Tuning an antibody Fv against a DUF1918 protein

The target was a DUF1918 domain-containing protein from Halobacteria, with this sequence: MAEFSTGDTVRIDIPDETDPDHDSYHGGHGRIIDVVKGEITTITGEQIEEPRYRIRLSDGEELELPAHAIRPPIQ

Its site spanned several strands and neighboring loops, including the C-terminal tail. The binder started as this antibody Fv: VH: QVQLVQSGAEVKKPGASVKVSCKASGYSSTYYWMHWVRQAPGQGLEWMGETFFFDGGSTYNEKFKGKATMTRDTSTSTAYMELSSLRSEDTAVYYCTIELDGDIPLLYWGQGTLVTVSS VL: DIVMTQTPLSLSVTPGQPASISCRSSQSLQLSDGTSLLEWYLQKPGQSPKLLIYKASNRFSGVPDRFSGSGSGTGFTLKISRVEAEDVGVYYCFQDYKLPLTFGGGTKLEIK

The two are predicted to dock like this:
């Protein structure tokens, strides 16, 4: 479970080269400004929590990404 | 215990440059943000910009783009801010202050570096 | 830019009396969880600023409990329940919600 909090430093992980955000953001770093909770409905009708994050990148750009597009920094 | 130690006071003439250093100790990670804050004599605090220490990525307050250049050296745990084309209104105390990985910005502050620009 | 407006610009307080300092932001600083990205700093004479309050109401470790922060969104207050001589200095509010990061203009506290 990859949960992040406001203030956490994260790495952007968008490995699909056909995603238009890949070239712009993949491998970049930022910090989480806000955690926006959301829900998705599974094919069985279950509602599960899927957080989205507002992220300020190291170059100052801000964007909102789903949890699966961010990872802890490599140490 | 995190400590930030800045380089000493500088006296410069108009048109010169100055490079202020800020050495961080007591923190073993490079995943932190170093901020720079200006305080002109008798004035308030003004945020100038920040650098992510790991990758050197920097974000500037638009007011200081072209004036300030923020860099770092990971081998010495030292952040730098260079001011170019100095003018008398650049006379100020310049602070470094650190945002660690977590939720509190500007937690630890350097002692400040007075830069005096006089003809 | 988010403009941070502090009032009053200065105040003079008899020791032992309360003090109250206001900060207003030109935009909401409120996060989705209802907290606000607003900090209070004290700069004592001749010293670097020091953190007092973070996220509007959380007292930083070691800060005396006579200091309290309140407010959300755009309006914030720092209160000192009983002012002491060591509280002299300039108080700044600060927002880390949106770039560029901005401080209020400061409130100078003096002992009467």
């Amino acid at each position: 479970m990859a949960e992040f909090s406001t203030g956490d430093t994260v790495r952007i992980d968008i490995p699909d080269e056909t995603d238009p955000d890949h070239d712009s953001y993949h491998g970049g770093h930022g910090r989480i400004i806000d955690v926006v909770k959301g829900e998705i409905t599974t094919i069985t009708g279950e509602q599960i929590e899927e957080p989205r994050y507002r992220i300020r990148l190291s170059d100052g750009e801000e964007l909102e990404l789903p949890a699966h597009a961010i990872r802890p920094p490599i140490q | 215990q995190v400590q930030l130690v800045q380089s000493g006071a500088e006296v410069k003439k108009p048109g010169a440059s100055v490079k202020v250093s800020c050495k961080a100790s007591g923190y073993s990670s490079t995943y932190y943000w170093m901020h720079w804050v200006r305080q002109a004599p008798g004035q308030g605090l003004e945020w100038m910009g920040e650098t992510f220490f790991f990758d050197g990525g920097s974000t500037y307050n638009e007011k200081f783009k072209g004036k300030a250049t923020m860099t770092r050296d990971t081998s010495t745990s030292t952040a730098y801010m260079e001011l170019s084309s100095l003018r008398s209104e650049d006379t100020a105390v310049y602070y470094c202050t650190i945002e660690l990985d977590g939720d509190i910005p500007l937690l630890y502050w350097g002692q400040g570096t007075l830069v005096t620009v006089s003809s | 830019d988010i403009v941070m407006t502090q009032t009053p610009l200065s105040l003079s307080v008899t020791p032992g009396q309360p003090a109250s300092i206001s900060c207003r932001s030109s935009q909401s600083l409120q996060l989705s969880d209802g907290t606000s990205l607003l900090e209070w700093y004290l700069q004592k004479p001749g010293q670097s600023p020091k953190l007092l309050i973070y996220k509007a109401s959380n007292r930083f470790s070691g800060v005396p409990d006579r200091f309290s922060g309140s407010g959300s969104g755009t309006g914030f207050t720092l209160k000192i329940s009983r002012v002491e001589a060591e509280d002299v200095g300039v108080y700044y509010c600060f927002q880390d919600y949106k770039l560029p990061l901005t401080f209020g203009g400061g409130t100078k506290l003096e002992i009467k």

HC and LC mark the binder's heavy and light chains, each numbered sequentially. All structures and binding effects described here were predicted by computation, not measured. Each mutant was made from the best design so far, called the parent.

The first mutant was HC Y31F+W33F+D55E. HC Y31 lay against target H29, P73 and I74, hydrogen bonding to the I74 backbone. HC W33 covered target G30, R31 and S58, and HC D55 hydrogen bonded to that serine. The result was a large predicted loss. The complex could not be modelled reliably, so no single replacement could be blamed.

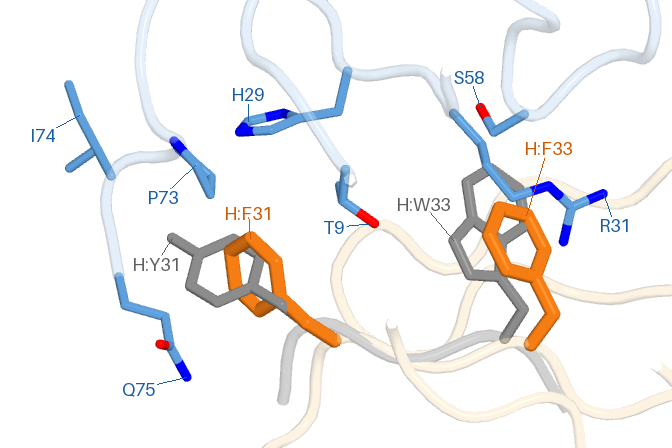
HC Y31F+W33F near target H29, R31, S58 and P73, with old side chains gray, new ones orange and target residues blue. Here and below, any dashes link polar atoms that lie close in one sampled model; some don't hold up in repeat predictions, and the text doesn't count them.

HC Y31F+D101S paired the same tyrosine replacement with a change to an aspartate that hydrogen bonded to target T9 and sat near target D8. This mutant was predicted to bind better and became the parent. HC F31 rested on target P73, I74 and Q75, while HC S101 kept a bond to the target T9 backbone. Relief of repulsion between the two aspartates probably helped, although neither replacement was tested alone.

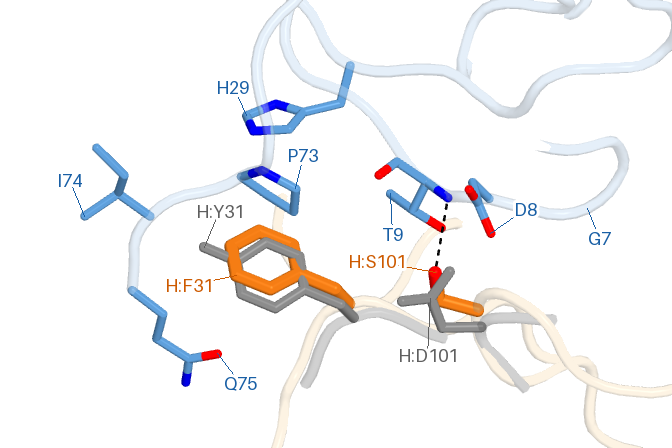
HC Y31F+D101S near target D8, T9, P73 and I74.

HC S28D changed a serine that grazed target Q75. Predicted binding stayed about the same, and the parent was kept. The aspartate found no lasting contact, suggesting a peripheral position.

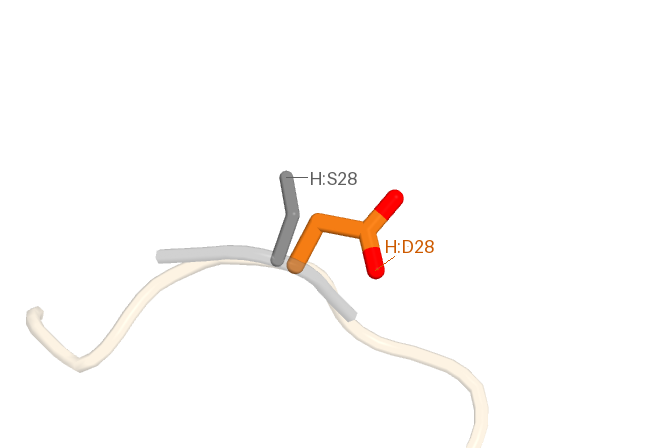
HC S28D, with no target residue close enough to show.

In HC D55V+G57S+S101R, the old aspartate hydrogen bonded to target S58, the glycine brushed it, and the serine bonded to the target T9 backbone. The combination was expected to reduce affinity sharply and gave no dependable binding geometry. Losing polar contacts while adding a bulky arginine may have been too disruptive.

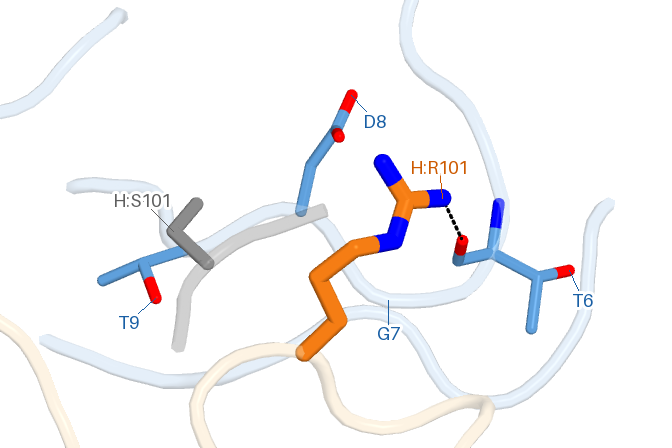
HC S101R beside target T6, G7, D8 and T9.

HC W33F+F53I altered the tryptophan over target G30, R31 and S58, plus a phenylalanine without a persistent target contact. A predicted loss followed. HC F33 reached only target R31, and HC I53 stayed unengaged. The smaller ring at HC 33 was the likelier cause, though an indirect effect of HC F53I remained possible.

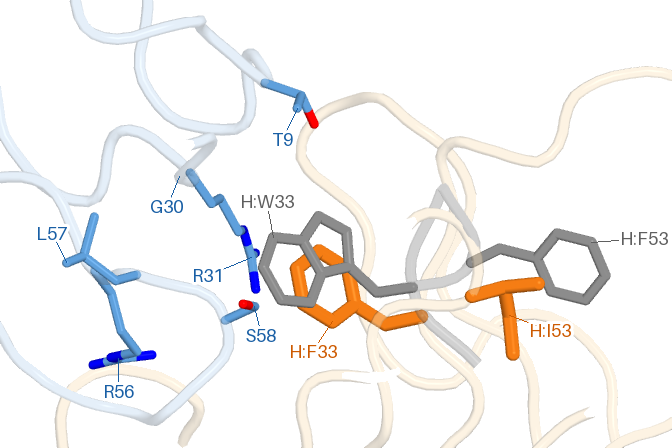
HC W33F+F53I near target G30, R31 and S58.

Next came HC F52I + LC L99F. HC F52 nestled among target T9, H29 and S58, and LC L99 lay against target R56 and G60. The mutant was predicted to bind far worse and could not be placed with confidence. Both positions stayed hydrophobic, so shape presumably mattered at one or both.

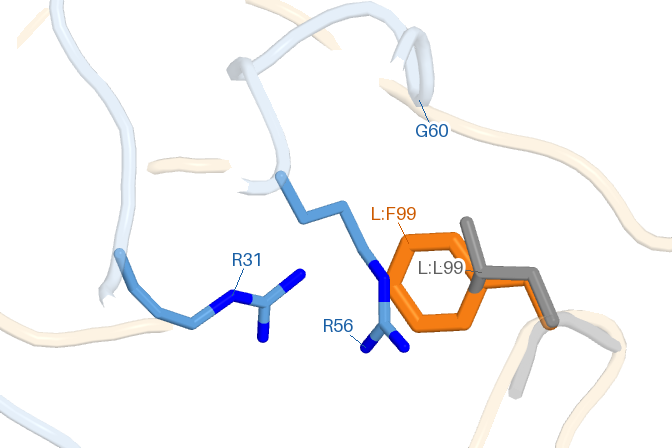
LC L99F overlaid on the parent's pose, near target R31, R56 and G60.

HC F54T replaced a ring that leaned on target H29. It was expected to reduce affinity. Threonine made no stable contact, suggesting that it was too short to cover the histidine as phenylalanine had.

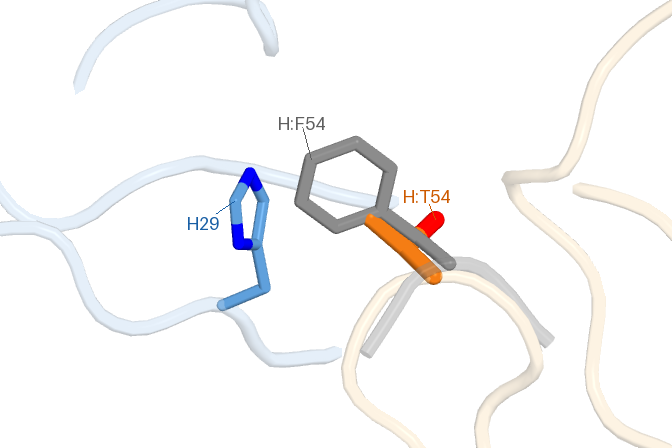
HC F54T beside target H29.

HC S29D+F31Y+S101R changed a serine hydrogen bonded to target Q75, the phenylalanine on the target's tail, and the serine bonded to target T9. The outcome was a predicted loss. HC D29 lost its contact, HC Y31 met target T9, H29, P73 and Q75, and HC R101 only skimmed target G7 and T9. Arginine formed no salt bridge with nearby target D8, so the lost hydrogen bonds may have gone uncompensated.

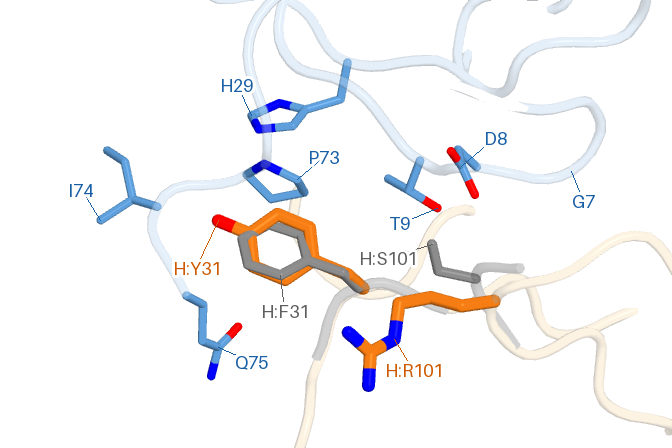
HC F31Y+S101R near target D8, T9, H29 and P73.

In HC S28D+T30L+E99Q, the old serine and threonine grazed target Q75, while the glutamate formed a salt bridge with target R31. A predicted gain made this mutant the parent. HC D28 and L30 remained marginal, and HC Q99 lay against target R31 with a hydrogen bond. Elsewhere, LC D96 gained salt bridges to target R31 and R56, HC W33 gained a bond to target T9, and HC T59 lost one to target D59. Neutralizing HC 99 may have freed the arginine to pair differently, but that replacement was not isolated.

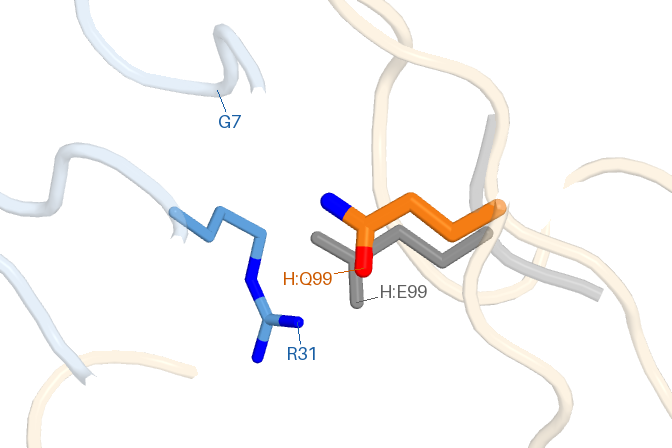
HC E99Q near target G7 and R31.

HC E50I + LC L37F replaced another glutamate bridged to target R31, and a leucine lightly touching target T6 and I33. Predicted binding fell steeply, and no trustworthy pose emerged. Depriving the arginine of this acidic partner was a plausible cause, as was crowding by the new ring.

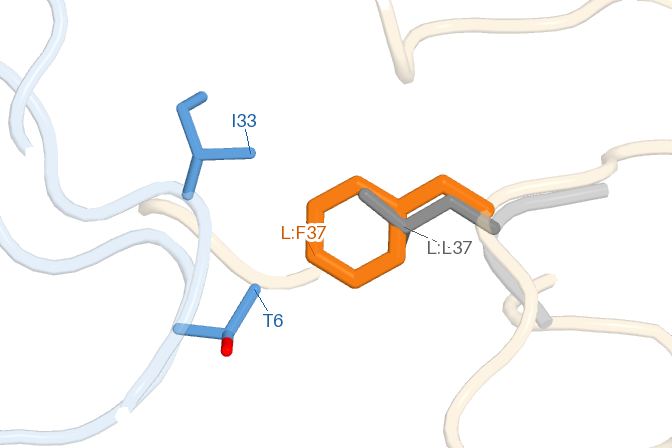
LC L37F overlaid on the parent's pose, near target T6 and I33.

HC S101N + LC L31R exchanged the serine bonded to target T9 and a leucine resting on target D34. Expected affinity hardly moved. HC N101 contacted target G7, and LC R31 lay against target T6 without forming a salt bridge to target D34. New contacts may simply have offset lost ones.

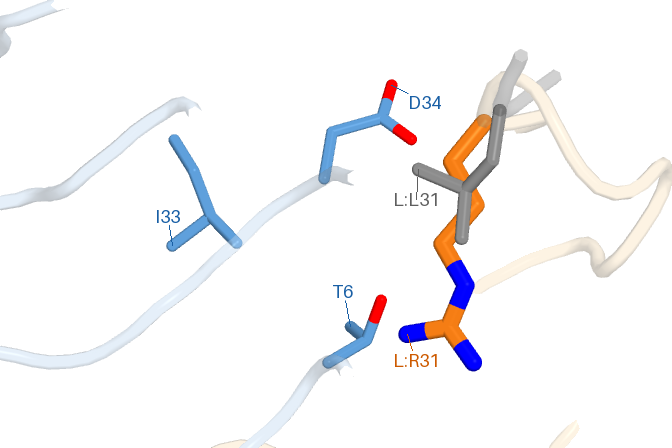
LC L31R near target T6, I33 and D34.

HC T59Q lengthened a residue that hydrogen bonded to the backbone of target S58 and G60. The prediction was essentially unchanged. Glutamine bonded to the target D59 backbone and touched target D59 and G60, apparently an equivalent way to hold this loop.

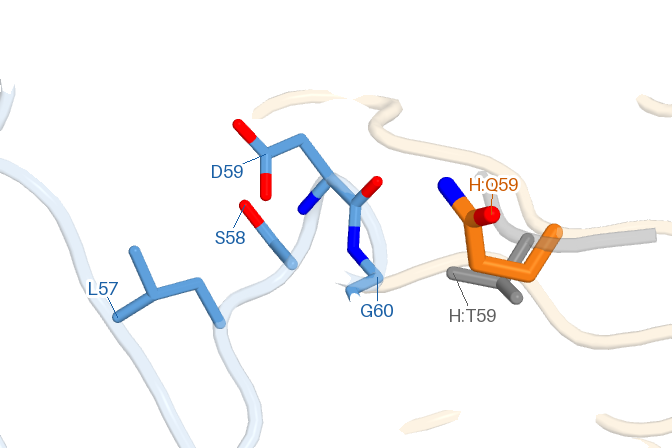
HC T59Q beside target S58, D59 and G60.

LC L37E put a charge where leucine had brushed target T6 and I33. It was predicted to bind much like the parent. Glutamate only just reached target T6, probably too little contact to matter.

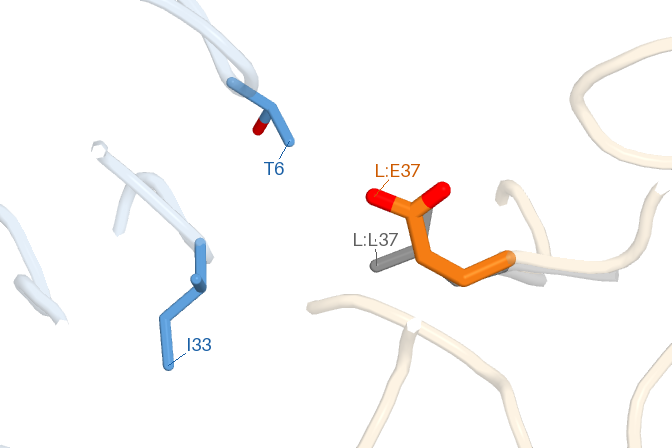
LC L37E near target T6 and I33.

In HC G102N + LC L99E, the old glycine shared a backbone hydrogen bond with target G7, and the leucine lay on target R56 and G60. A large predicted loss resulted. Yet the backbone bond survived, and LC E99 still touched target R56 while adding a salt bridge to target R31. The contacts did not explain the loss; burying a charge or straining the glycine's loop might have been responsible.

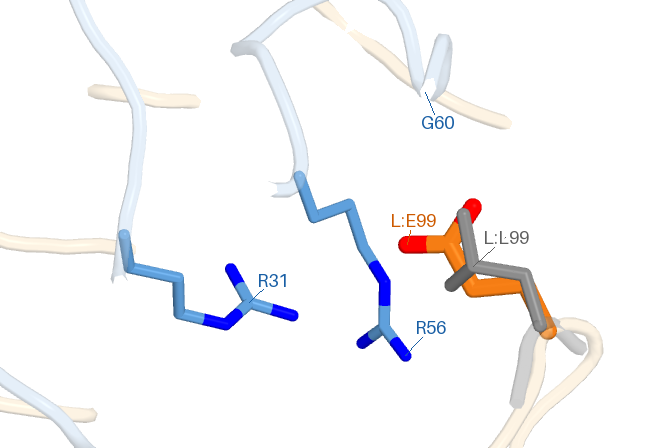
LC L99E near target R31, R56 and G60.

LC D96V removed the aspartate bridging target R31 and R56. There was no clear predicted change, even though valine made no sustained contact. Those salt bridges may have returned little more than the cost of stripping water from the charges.

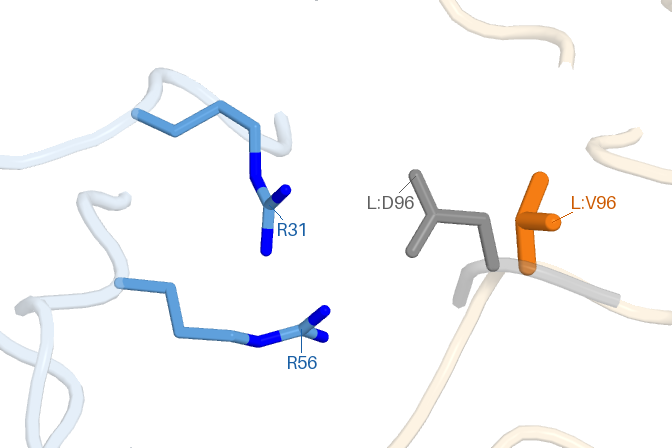
LC D96V near target R31 and R56.

HC F31L + LC L37M replaced the ring on target P73, I74 and Q75 and the leucine grazing target T6 and I33. Modelled affinity held level. HC L31 still met target P73 and Q75, LC M37 settled on target T6, and LC D96 lost its salt bridges. An aromatic ring seemed dispensable at the target's tail.

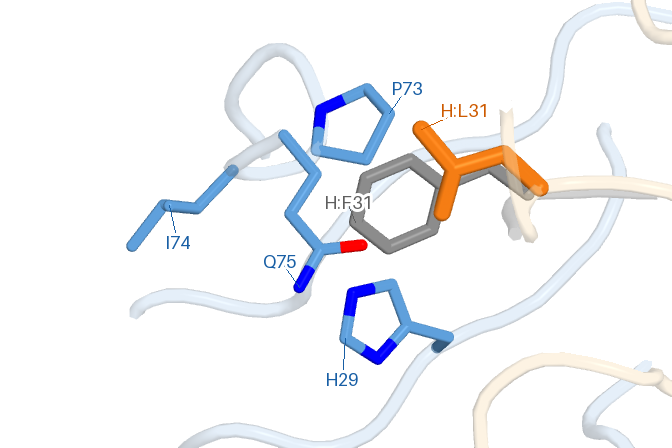
HC F31L near target H29, P73, I74 and Q75.

HC G57I added a side chain where glycine had scarcely reached target S58. It was expected to enhance affinity and became the parent. Isoleucine covered target S58 and D59. HC W33 traded its hydrogen bond to target T9 for packing and left target S58, while HC T59 stopped resting on target G60. The gain belonged to this one replacement, probably because it filled space beside the loop.

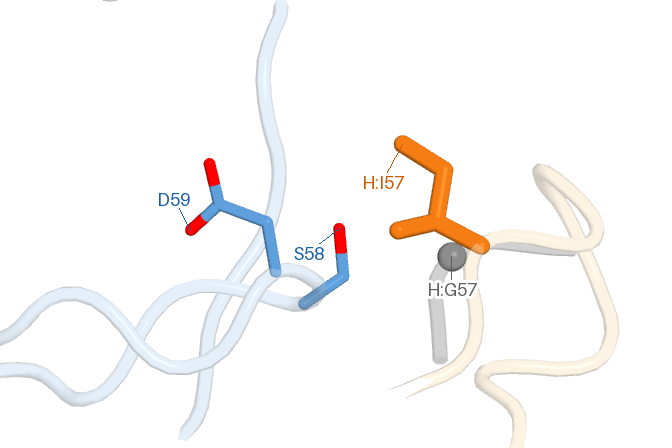
HC G57I beside target S58 and D59.

LC Y97F took the hydroxyl from a tyrosine that lay on target R54 and bonded through its backbone to target R56. Predicted binding was about equal, so the parent stayed. Phenylalanine kept both interactions, implying that the hydroxyl added little.

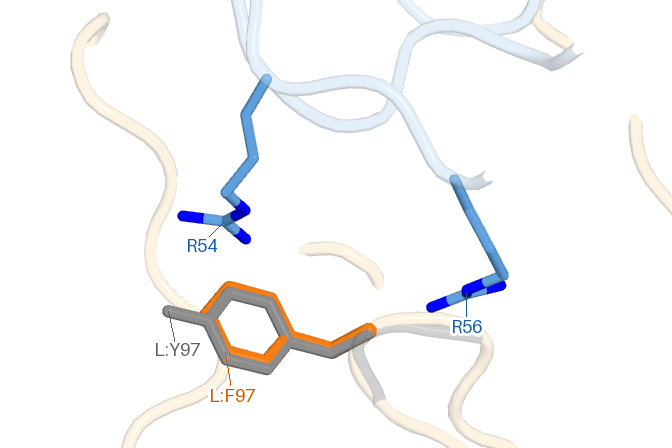
LC Y97F near target R54 and R56.

The best design carried HC S28D+T30L+Y31F+G57I+E99Q+D101S. It was predicted to bind far better than the start, with moderate confidence in its modelled interface. Its sequence was: VH: QVQLVQSGAEVKKPGASVKVSCKASGYDSLFYWMHWVRQAPGQGLEWMGETFFFDGISTYNEKFKGKATMTRDTSTSTAYMELSSLRSEDTAVYYCTIQLSGDIPLLYWGQGTLVTVSS VL: DIVMTQTPLSLSVTPGQPASISCRSSQSLQLSDGTSLLEWYLQKPGQSPKLLIYKASNRFSGVPDRFSGSGSGTGFTLKISRVEAEDVGVYYCFQDYKLPLTFGGGTKLEIK

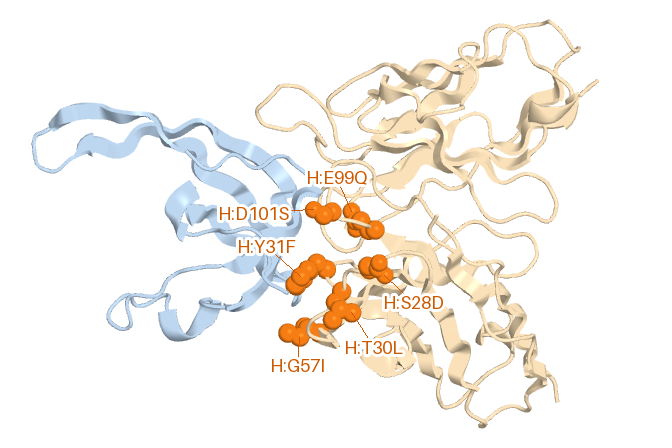
The final complex, with the target pale blue, the binder pale orange and side chains that differ from the start as orange spheres.

Overall, the predictions favored large aromatics at HC 33, 52 and 54 over target T9, H29 and R31, with the cleanest evidence for HC F54. They also favored isoleucine at HC 57 against target S58 and D59, flanked by hydrogen bonding residues at HC 55 and 59. Within combined changes, they favored a nonpolar HC 31 on the target's tail, a small neutral polar HC 101 near target D8, and glutamine at HC 99 alongside HC E50 at target R31. LC 96 and 97 tolerated the replacements tried, despite their contacts. The predictions argued against shrinking the central aromatics and, less certainly because these changes came in groups, against arginine at HC 101 or replacing HC E50, HC D55, HC G102 or LC L99.